# Mutating a nanobody against a Diphyllobothriidae fatty-acid binding protein

A lone phenylalanine is the only aromatic residue in this site, which otherwise consists mostly of β-strands bearing valines, leucines, hydroxyl groups and a few charges. The target is a cytosolic fatty-acid binding domain protein from the tapeworm family Diphyllobothriidae, and the binder is a 122-residue nanobody. Every structure and every effect on binding described here is computed, not measured.

Target: MDAFVGSWKLENSVGYEDYLARIGVGLITRKALNGVKPTLTISLLGEKYVMKEESKIKSTVTVFEMGVPFDELTPAGQPVKSVITLEGLEMKQVQTGPLKKIEITRVVDGANLKTVIRVDEITCQRTYMRLM

Starting nanobody: EVQLQASGGGLVQAGGSLRLSCAASGSSFILFYGAWYRQSPGKERELVAKSLGGLISYADSVKGRFTISNDAAKNTVDLQMNSLKPEDTAVYYCNAEIILGPRSTGDVEKVWGQGTQVTVSS

Co-folded model of the target and the binder:
């Protein structure tokens, strides 16, 4: 199911600054990141997914295959091992670092892509609107 | 240290076809974005086609005639140009974005190939 494929513009964000602080992003940087509304583009390249998130201050690209572990950096620049899977209608990502486990769930609901990020007791919700 | 090699240009009569190829080489990288631009004398460089993974778009002037394709296994970005017109005459440049090293995220390197001349005679 490629319901996730497309371009998505951030519309609403709750708890993102708290999430960034918990994972170690400094005050100036997390204020800047919380102040932009990036575009997330998800596409297929063979058996791999390409997720590109762009804003005027930062661009991040993730290339992965479902169920295959890969290395990436958190927004704080810390290395983690990540695995992304499809479980029913949910795209679930688990990031495992030396100190923390971060769980990210993505669901497409009509014209919205809803993302929930969980670390410790913190929950961050980010909702994107489909641009196509 | 990734390098792009563009090839496939030349002289062709109107109505003909050419295939441009852009091959990336280097150590340990992932090519996730490819694009072709063109520049005619006295004009700004314009985007012709782009591919972000499998999401593709074309300039209006080439829709239906040109096809961009990415081959992740070969690290190539090709442009098949059919039904060529004299106004397609230009130097064509390939552009790619890559991720270096063992991580699947991080710094993106933008790489340009050398131009390849396409000349379409009437």
């Amino acid at each position: 199911m490629d319901a996730f494929v497309g371009s998505w513009k951030l519309e609403n964000s709750v708890g993102y600054e708290d999430y960034l602080a918990r994972i170690g992003v400094g005050l100036i940087t997390r204020k800047a990141l919380n102040g932009v509304k990036p575009t997330l583009t998800i596409s297929l390249l063979g058996e791999k997914y390409v997720m590109k998130e762009e804003s005027k201050i930062k661009s991040t690209v993730t290339v992965f295959e479902m169920g295959v572990p890969f290395d990436e950096l958190t927004p704080a620049g810390q290395p983690v091992k990540s695995v992304i899977t499809l479980e029913g209608l949910e795209m679930k990502q688990v990031q495992t670092g030396p100190l923390k486990k971060i769980e990210i769930t993505r669901v497409v609901d009509g014209a919205n892509l809803k993302t929930v990020i969980r670390v410790d007791e913190i929950t961050c919700q980010r909702t994107y609107m489909r641009l196509m | 240290e990734v390098q792009l090699q563009a090839s496939g240009g030349g002289l062709v009569q109107a109505g003909g076809s050419l295939r441009l190829s852009c091959a990336a080489s280097g150590s340990s990288f992932i090519l996730f974005y490819g694009a072709w631009y063109r520049q005619s004398p006295g004009k700004e460089r314009e985007l012709v086609a782009k591919s972000l993974g499998g999401l593709i778009s074309y300039a209006d002037s080439v829709k239906g005639r040109f096809t961009i394709s990415n081959d992740a296994a070969k690290n190539t970005v090709d442009l098949q140009m059919n039904s060529l017109k004299p106004e397609d005459t230009a130097v064509y440049y390939c552009n790619a974005e890559i991720i270096l090293g063992p991580r699947s995220t991080g710094d993106v390197e933008k790489v340009w190939g050398q131009g390849t001349q396409v000349t379409v005679s009437s």

Numbering runs sequentially along each chain and follows no antibody scheme. Residues belong to the binder unless assigned to the target.

At the start, CDR1 rests on the target's valines, CDR2 lies along the strand carrying target Ser43 and Leu44, and CDR3 runs past target Val61 and Val63 to the phenylalanine, Phe70. Each mutant is built on the best design so far and compared with it.

## Leu31Tyr and Gly53Asp

Leu31 in CDR1 grazes target Leu45, while Gly53 in CDR2 skims target Ser43, Leu44, Leu45 and Val50. With these mutations included, the binder is predicted to fall far short of the starting design, and no reliable pose emerges. Aspartate may force a charge against nonpolar side chains, though the bulkier tyrosine could also be responsible.

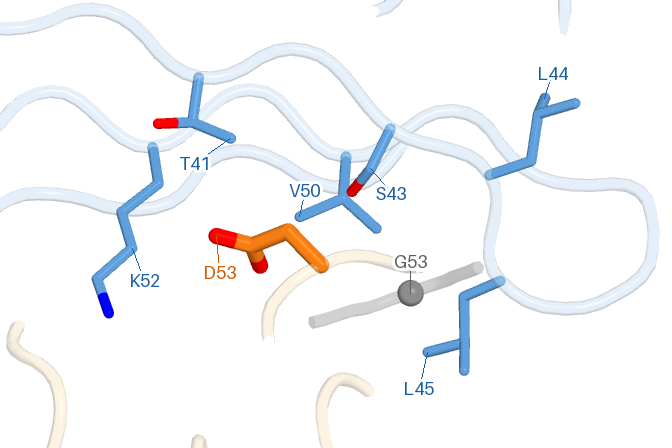
Gly53Asp near target Ser43, Leu44, Leu45 and Val50, with the old side chain in gray, the new one in orange and target residues in blue. These views use one predicted model apiece and draw its polar contacts as dashes; the text counts only contacts that most of the models share.

## Gly54Phe and Gly106Ile

Gly54 makes a backbone-to-backbone hydrogen bond with target Leu44, and Gly106 in CDR3 brushes target Val61. Predicted binding with this pair worsens sharply. The complex cannot be placed with confidence. Either large side chain might crowd a spot where the backbones come close, but this mutant cannot tell us which.

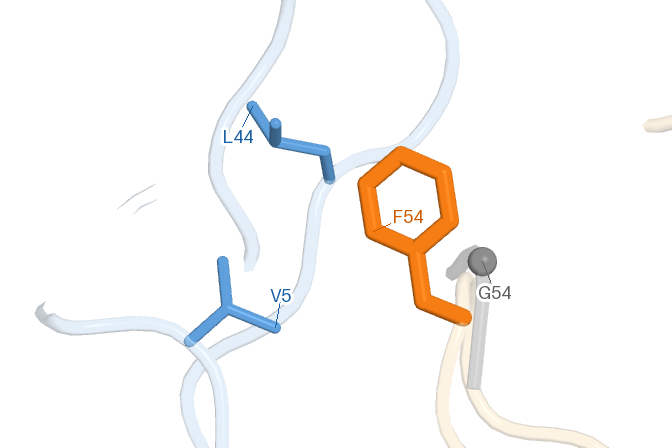
Gly54Phe beside target Val5 and Leu44.

## Gly53Phe

Here Gly53, lying lightly against target Ser43 through Leu45 and Val50, changes alone. Gly53Phe greatly weakens predicted binding and leaves no dependable pose. Since both mutants at this position fare badly, one charged and one hydrophobic, the likely problem is too little room or a backbone shape that needs glycine.

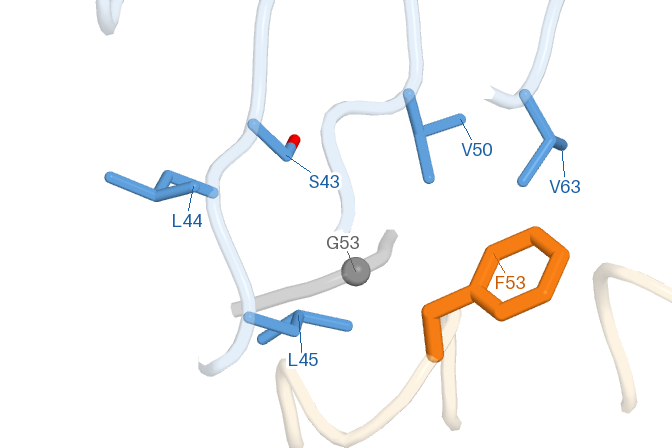
Gly53Phe among target Ser43, Leu44, Leu45, Val50 and Val63.

## Gly54Ala and Leu55Phe

Gly54 bonds to the backbone of target Leu44, and Leu55 lies against target Gly6 and Ser43. The computed result is essentially unaltered binding, so neither mutation is kept.

Ala54 preserves the Leu44 bond, and both new residues form backbone hydrogen bonds to target Ser43. Phe55 spreads over target Gly6, Ser7, Thr41 and Met132. Evidently a broader footprint need not bring a predicted gain.

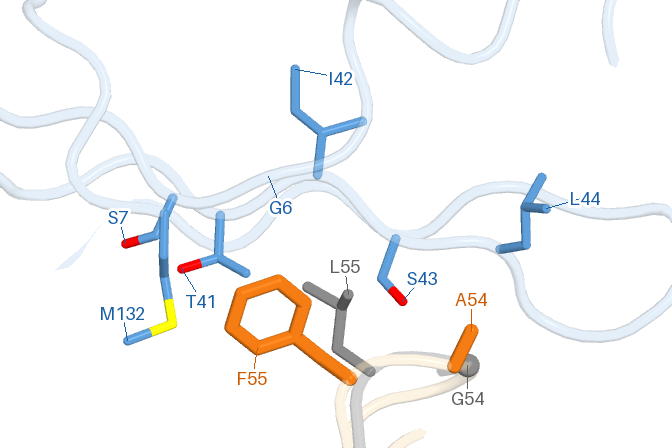
Leu55Phe and Gly54Ala with target Gly6, Ser7, Thr41, Ser43, Leu44 and Met132.

## Leu55Val and Arg103Ala

Leu55 covers target Gly6 and Ser43, while Arg103 in CDR3 leans on target Asp71 and Leu73. According to the prediction, the pair makes the binder much worse at holding the target, with no trustworthy docking arrangement. Both side chains become shorter, so lost reach in either loop could be the cause.

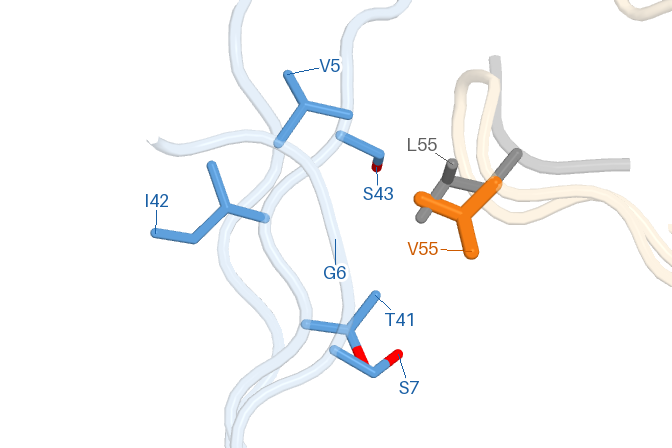
Leu55Val near target Val5, Gly6, Thr41 and Ser43.

## Leu52Phe

Leu52 in CDR2 contacts target Thr41 and Lys52, and its backbone hydrogen-bonds to target Ser43. The Leu52Phe mutant is predicted to be a far better binder and becomes the best design so far.

Phe52 keeps those interactions and also presses against target Ser43 and Val50. The backbones of Gly54 and Leu55 gain hydrogen bonds to target Ser43. The flat ring probably covers the sheet more fully than leucine does, helping the whole loop settle.

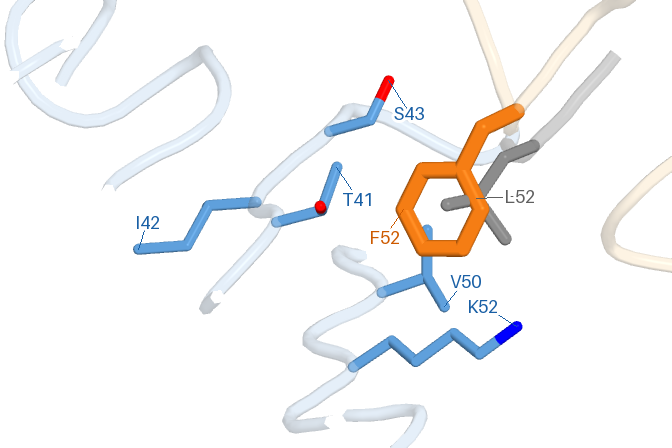
Leu52Phe against target Thr41, Ser43, Val50 and Lys52.

## Phe32Leu

Phe32 in CDR1 sits on target Val50 and Val61. Carrying Phe32Leu, the binder is expected to trail the best design so far by a wide margin, and its pose becomes uncertain. Leucine is still hydrophobic, so the ring's size and shape probably matter in spanning these valines.

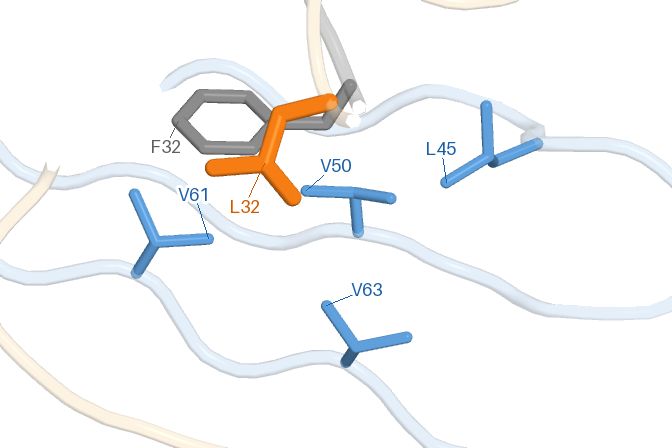
Phe32Leu facing target Leu45, Val50, Val61 and Val63.

## Ser104Asn

Ser104 in CDR3 touches target Phe70 and hydrogen-bonds to the backbone of target Val63 through both its own backbone and its side chain. Modelled binding with Ser104Asn holds about level. Asparagine reproduces these interactions, apparently serving as an equivalent polar residue, and serine stays.

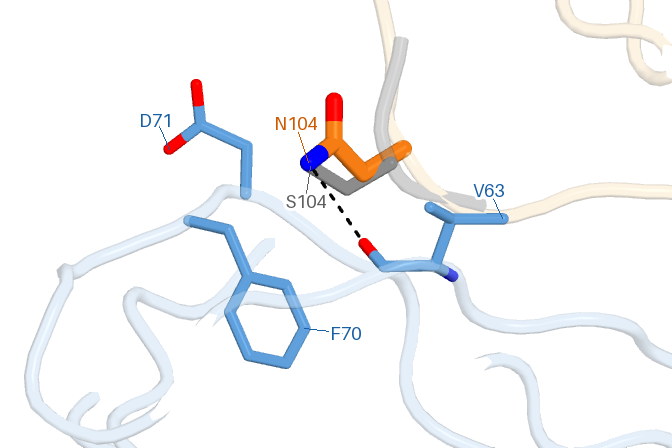
Ser104Asn next to target Val63, Phe70 and Asp71.

## Ser104Pro and Asp107Pro

Ser104 engages target Val63 and Phe70, whereas Asp107 only grazes target Ser59. Introducing both prolines strengthens predicted binding, and both are carried forward.

Pro104 gives up the side-chain hydrogen bond but retains the backbone bond to target Val63 and the contact with target Phe70. Pro107 remains marginal, while Arg103 gains contact with target Asp71. Proline restricts backbone motion, so the pair may hold CDR3 near its bound shape, although their shares cannot be separated here.

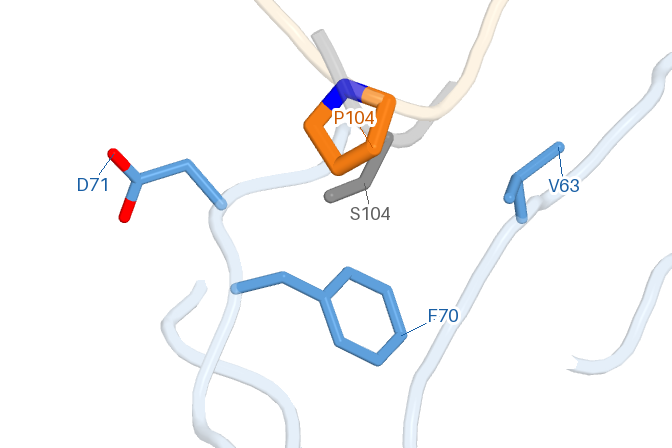
Ser104Pro next to target Val63, Phe70 and Asp71.

## Phe32Met and Arg103Asn

Phe32 spans target Val50 and Val61, and Arg103 now rests on target Asp71. The calculation gives this mutant much weaker binding and no convincing pose. Flexible methionine may be a poor substitute for the ring, as leucine seems to be, but shortening Arg103 could also contribute.

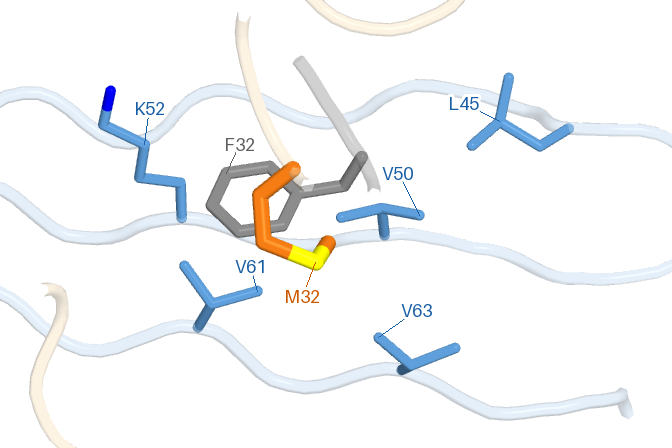
Phe32Met facing target Val50, Lys52, Val61 and Val63.

## Phe32Glu and Pro107Arg

Phe32 covers the same target valines, and Pro107 lightly meets target Ser59. These mutations are predicted to make the binder far worse at holding the target, again without a settled pose. Burying glutamate against valines should be costly, and removing the proline may loosen CDR3 as well.

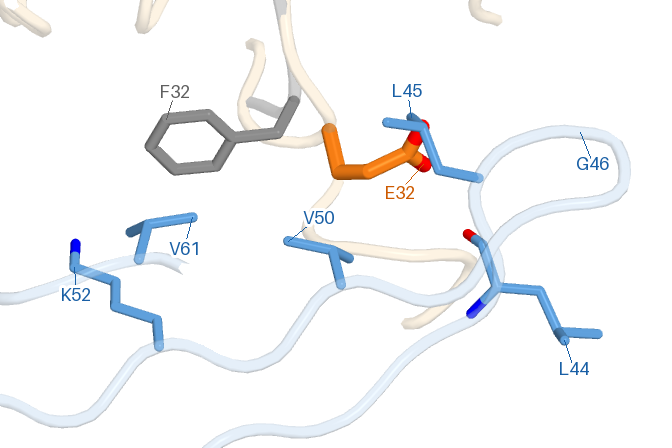
Phe32Glu, laid onto the earlier design's pose, near target Leu45, Val50, Lys52 and Val61.

## Leu31Val

Leu31 has only a glancing contact with target Leu45. The Leu31Val mutant is modelled as a worse binder than the best design so far. Valine makes the same faint contact, so the interface does not explain the loss. Its β-branched side chain might alter the shape of CDR1.

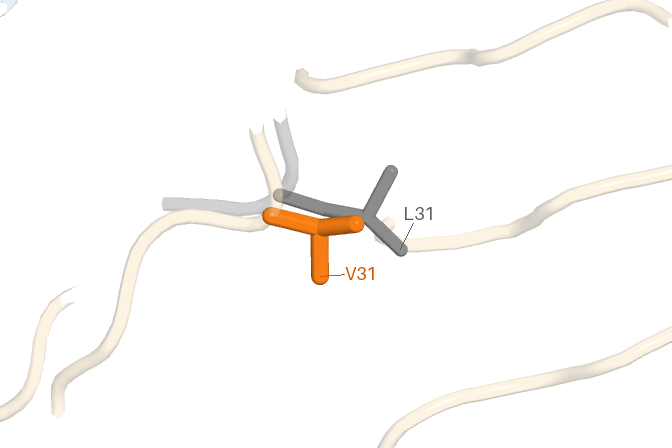
Leu31Val, with no target residue close enough to be drawn.

## Tyr33Gly and Gly54Arg

Tyr33 in CDR1 has no lasting contact with the target, and Gly54 hydrogen-bonds through its backbone to target Ser43 and Leu44. With both mutations included, the binder is predicted to outbind the best design so far, which it replaces.

Arg54 keeps those bonds and lays its side chain against target Leu44, while Gly33 stays out of contact. Elsewhere, Arg103 adds contacts with target Glu72 and Leu73, and Val108 with target Lys52. Arginine's long hydrocarbon stem plausibly suits the leucine, but removing the tyrosine could also let the loops resettle, so the credit belongs to the pair.

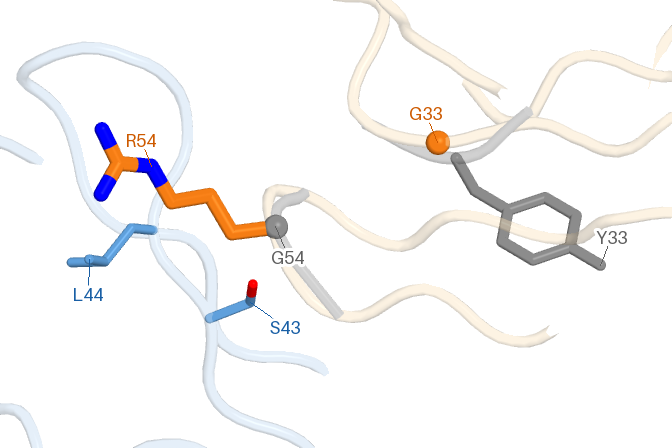
Gly54Arg and Tyr33Gly, shown with target Ser43 and Leu44.

## Pro104Ala and Lys110Asp

Pro104 bonds to the backbone of target Val63 and touches target Phe70, while Lys110 has no steady partner on the target. Computed binding with these mutations worsens.

Ala104 retains the backbone bond but loses target Phe70, and Asp110 makes no stable contact. Ile30 also leaves target Val63, and Arg103 leaves target Asp71 and Glu72. This suggests a looser CDR3, though the charge reversal at 110 may play a part.

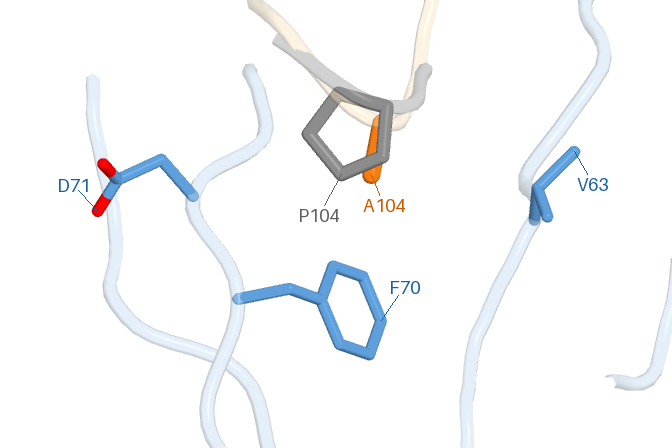
Pro104Ala beside target Val63, Phe70 and Asp71.

## Ile99Leu and Pro102Arg

Ile99 in CDR3 lies on target Val61 and Val63, and Pro102 makes no persistent target contact. The pair leaves predicted binding about unchanged and is not adopted.

Leu99 reaches only target Val61, and Arg102 finds no partner. Val108 gains a backbone bond with target Ser59 and contact with target Thr60. However, Ile30, framework Ala72 and Arg103 lose contact with target Val63, Leu45 and Asp71, respectively, and Glu97 approaches the like-charged target Glu54. Gains and losses appear to cancel.

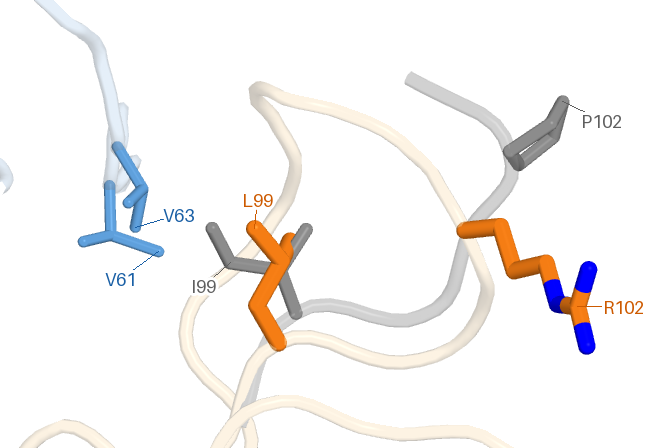
Ile99Leu and Pro102Arg, shown with target Val61 and Val63.

## Pro104Ala

Pro104, which meets target Val63 and Phe70, now changes by itself. The computed outcome is weaker binding.

Once more the backbone bond survives while contact with target Phe70 disappears. Ile30 slips from target Val63, and Arg103 from target Glu72 and Leu73. Alanine alone is thus enough for a predicted loss. Serine, asparagine and proline all reach target Phe70, so alanine's failure to do so is a plausible cause, perhaps along with added flexibility.

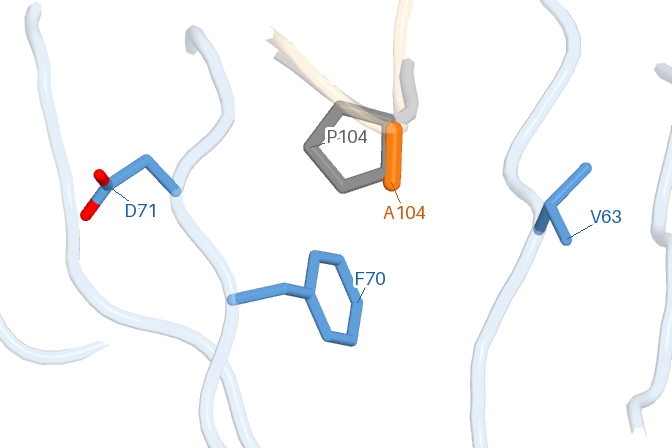
Pro104Ala as a single mutation beside target Val63, Phe70 and Asp71.

## Arg103Asp

Arg103 stretches across target Asp71, Glu72 and Leu73. According to the prediction, Arg103Asp makes the binder much worse at holding the target.

Asp103 has no steady target contact, and Thr105 loses its hydrogen bond to the backbone of target Val61. A short, negative side chain probably cannot reach this acidic patch and is repelled by it. The poorly performing mutants containing Ala103 and Asn103 also fit a need for length or positive charge, though each carries another mutation.

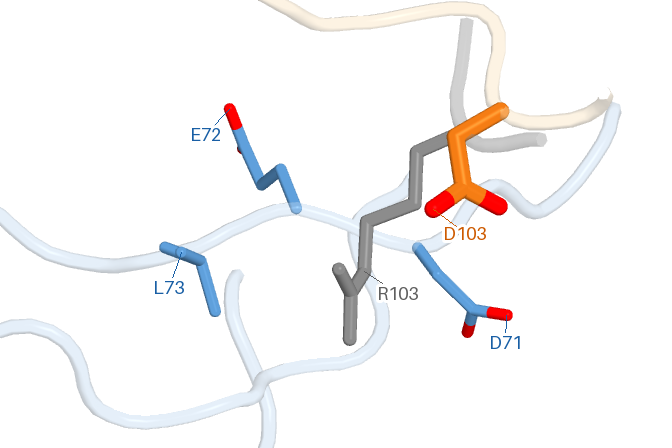
Arg103Asp opposite target Asp71, Glu72 and Leu73.

## The final design and what the target wants

The best design overall carries Tyr33Gly, Leu52Phe, Gly54Arg, Ser104Pro and Asp107Pro. It is predicted to bind far better than the starting nanobody, with a confidently modelled interface.

Final nanobody: EVQLQASGGGLVQAGGSLRLSCAASGSSFILFGGAWYRQSPGKERELVAKSFGRLISYADSVKGRFTISNDAAKNTVDLQMNSLKPEDTAVYYCNAEIILGPRPTGPVEKVWGQGTQVTVSS

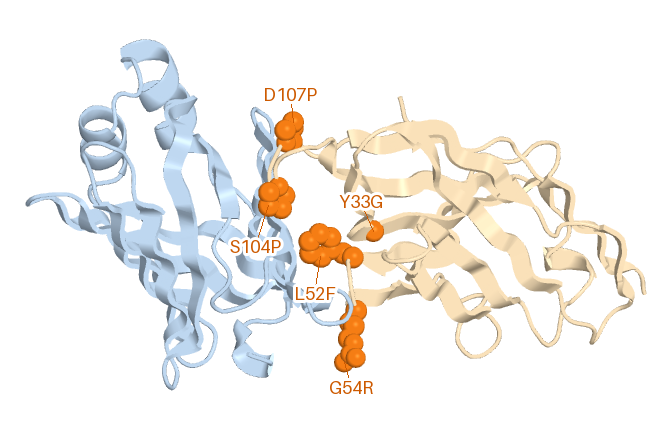
The final complex, with the target in pale blue, the binder in pale orange and side chains that differ from the start as orange spheres.

The predictions favor aromatic rings on the target's sheet: Phe32 over target Val50 and Val61, and Phe52 over target Thr41, Ser43, Val50 and Lys52. Ile30, Ile99 and Val108 supply further hydrophobic cover around target Val61 and Val63.

They also favor close backbone pairing. In CDR2, positions 52, 54 and 55 hydrogen-bond to target Ser43, and 54 also to target Leu44. Position 53 does best as glycine, whereas 54 accommodates alanine or arginine in the combinations tried. In CDR3, Pro104 bonds to target Val63, and Thr105 and Gly106 to target Val61. Position 104 benefits from reaching target Phe70, with proline there and at 107 the best combination seen. Position 103 calls for a long, positive side chain beside target Asp71 and Glu72.

The predictions argue against replacing the ring at 32, adding bulk at 53, or putting valine at 31, alanine at 104 or an acid at 103. They also caution against judging by new contacts alone, since a wider footprint can leave modelled binding where it was.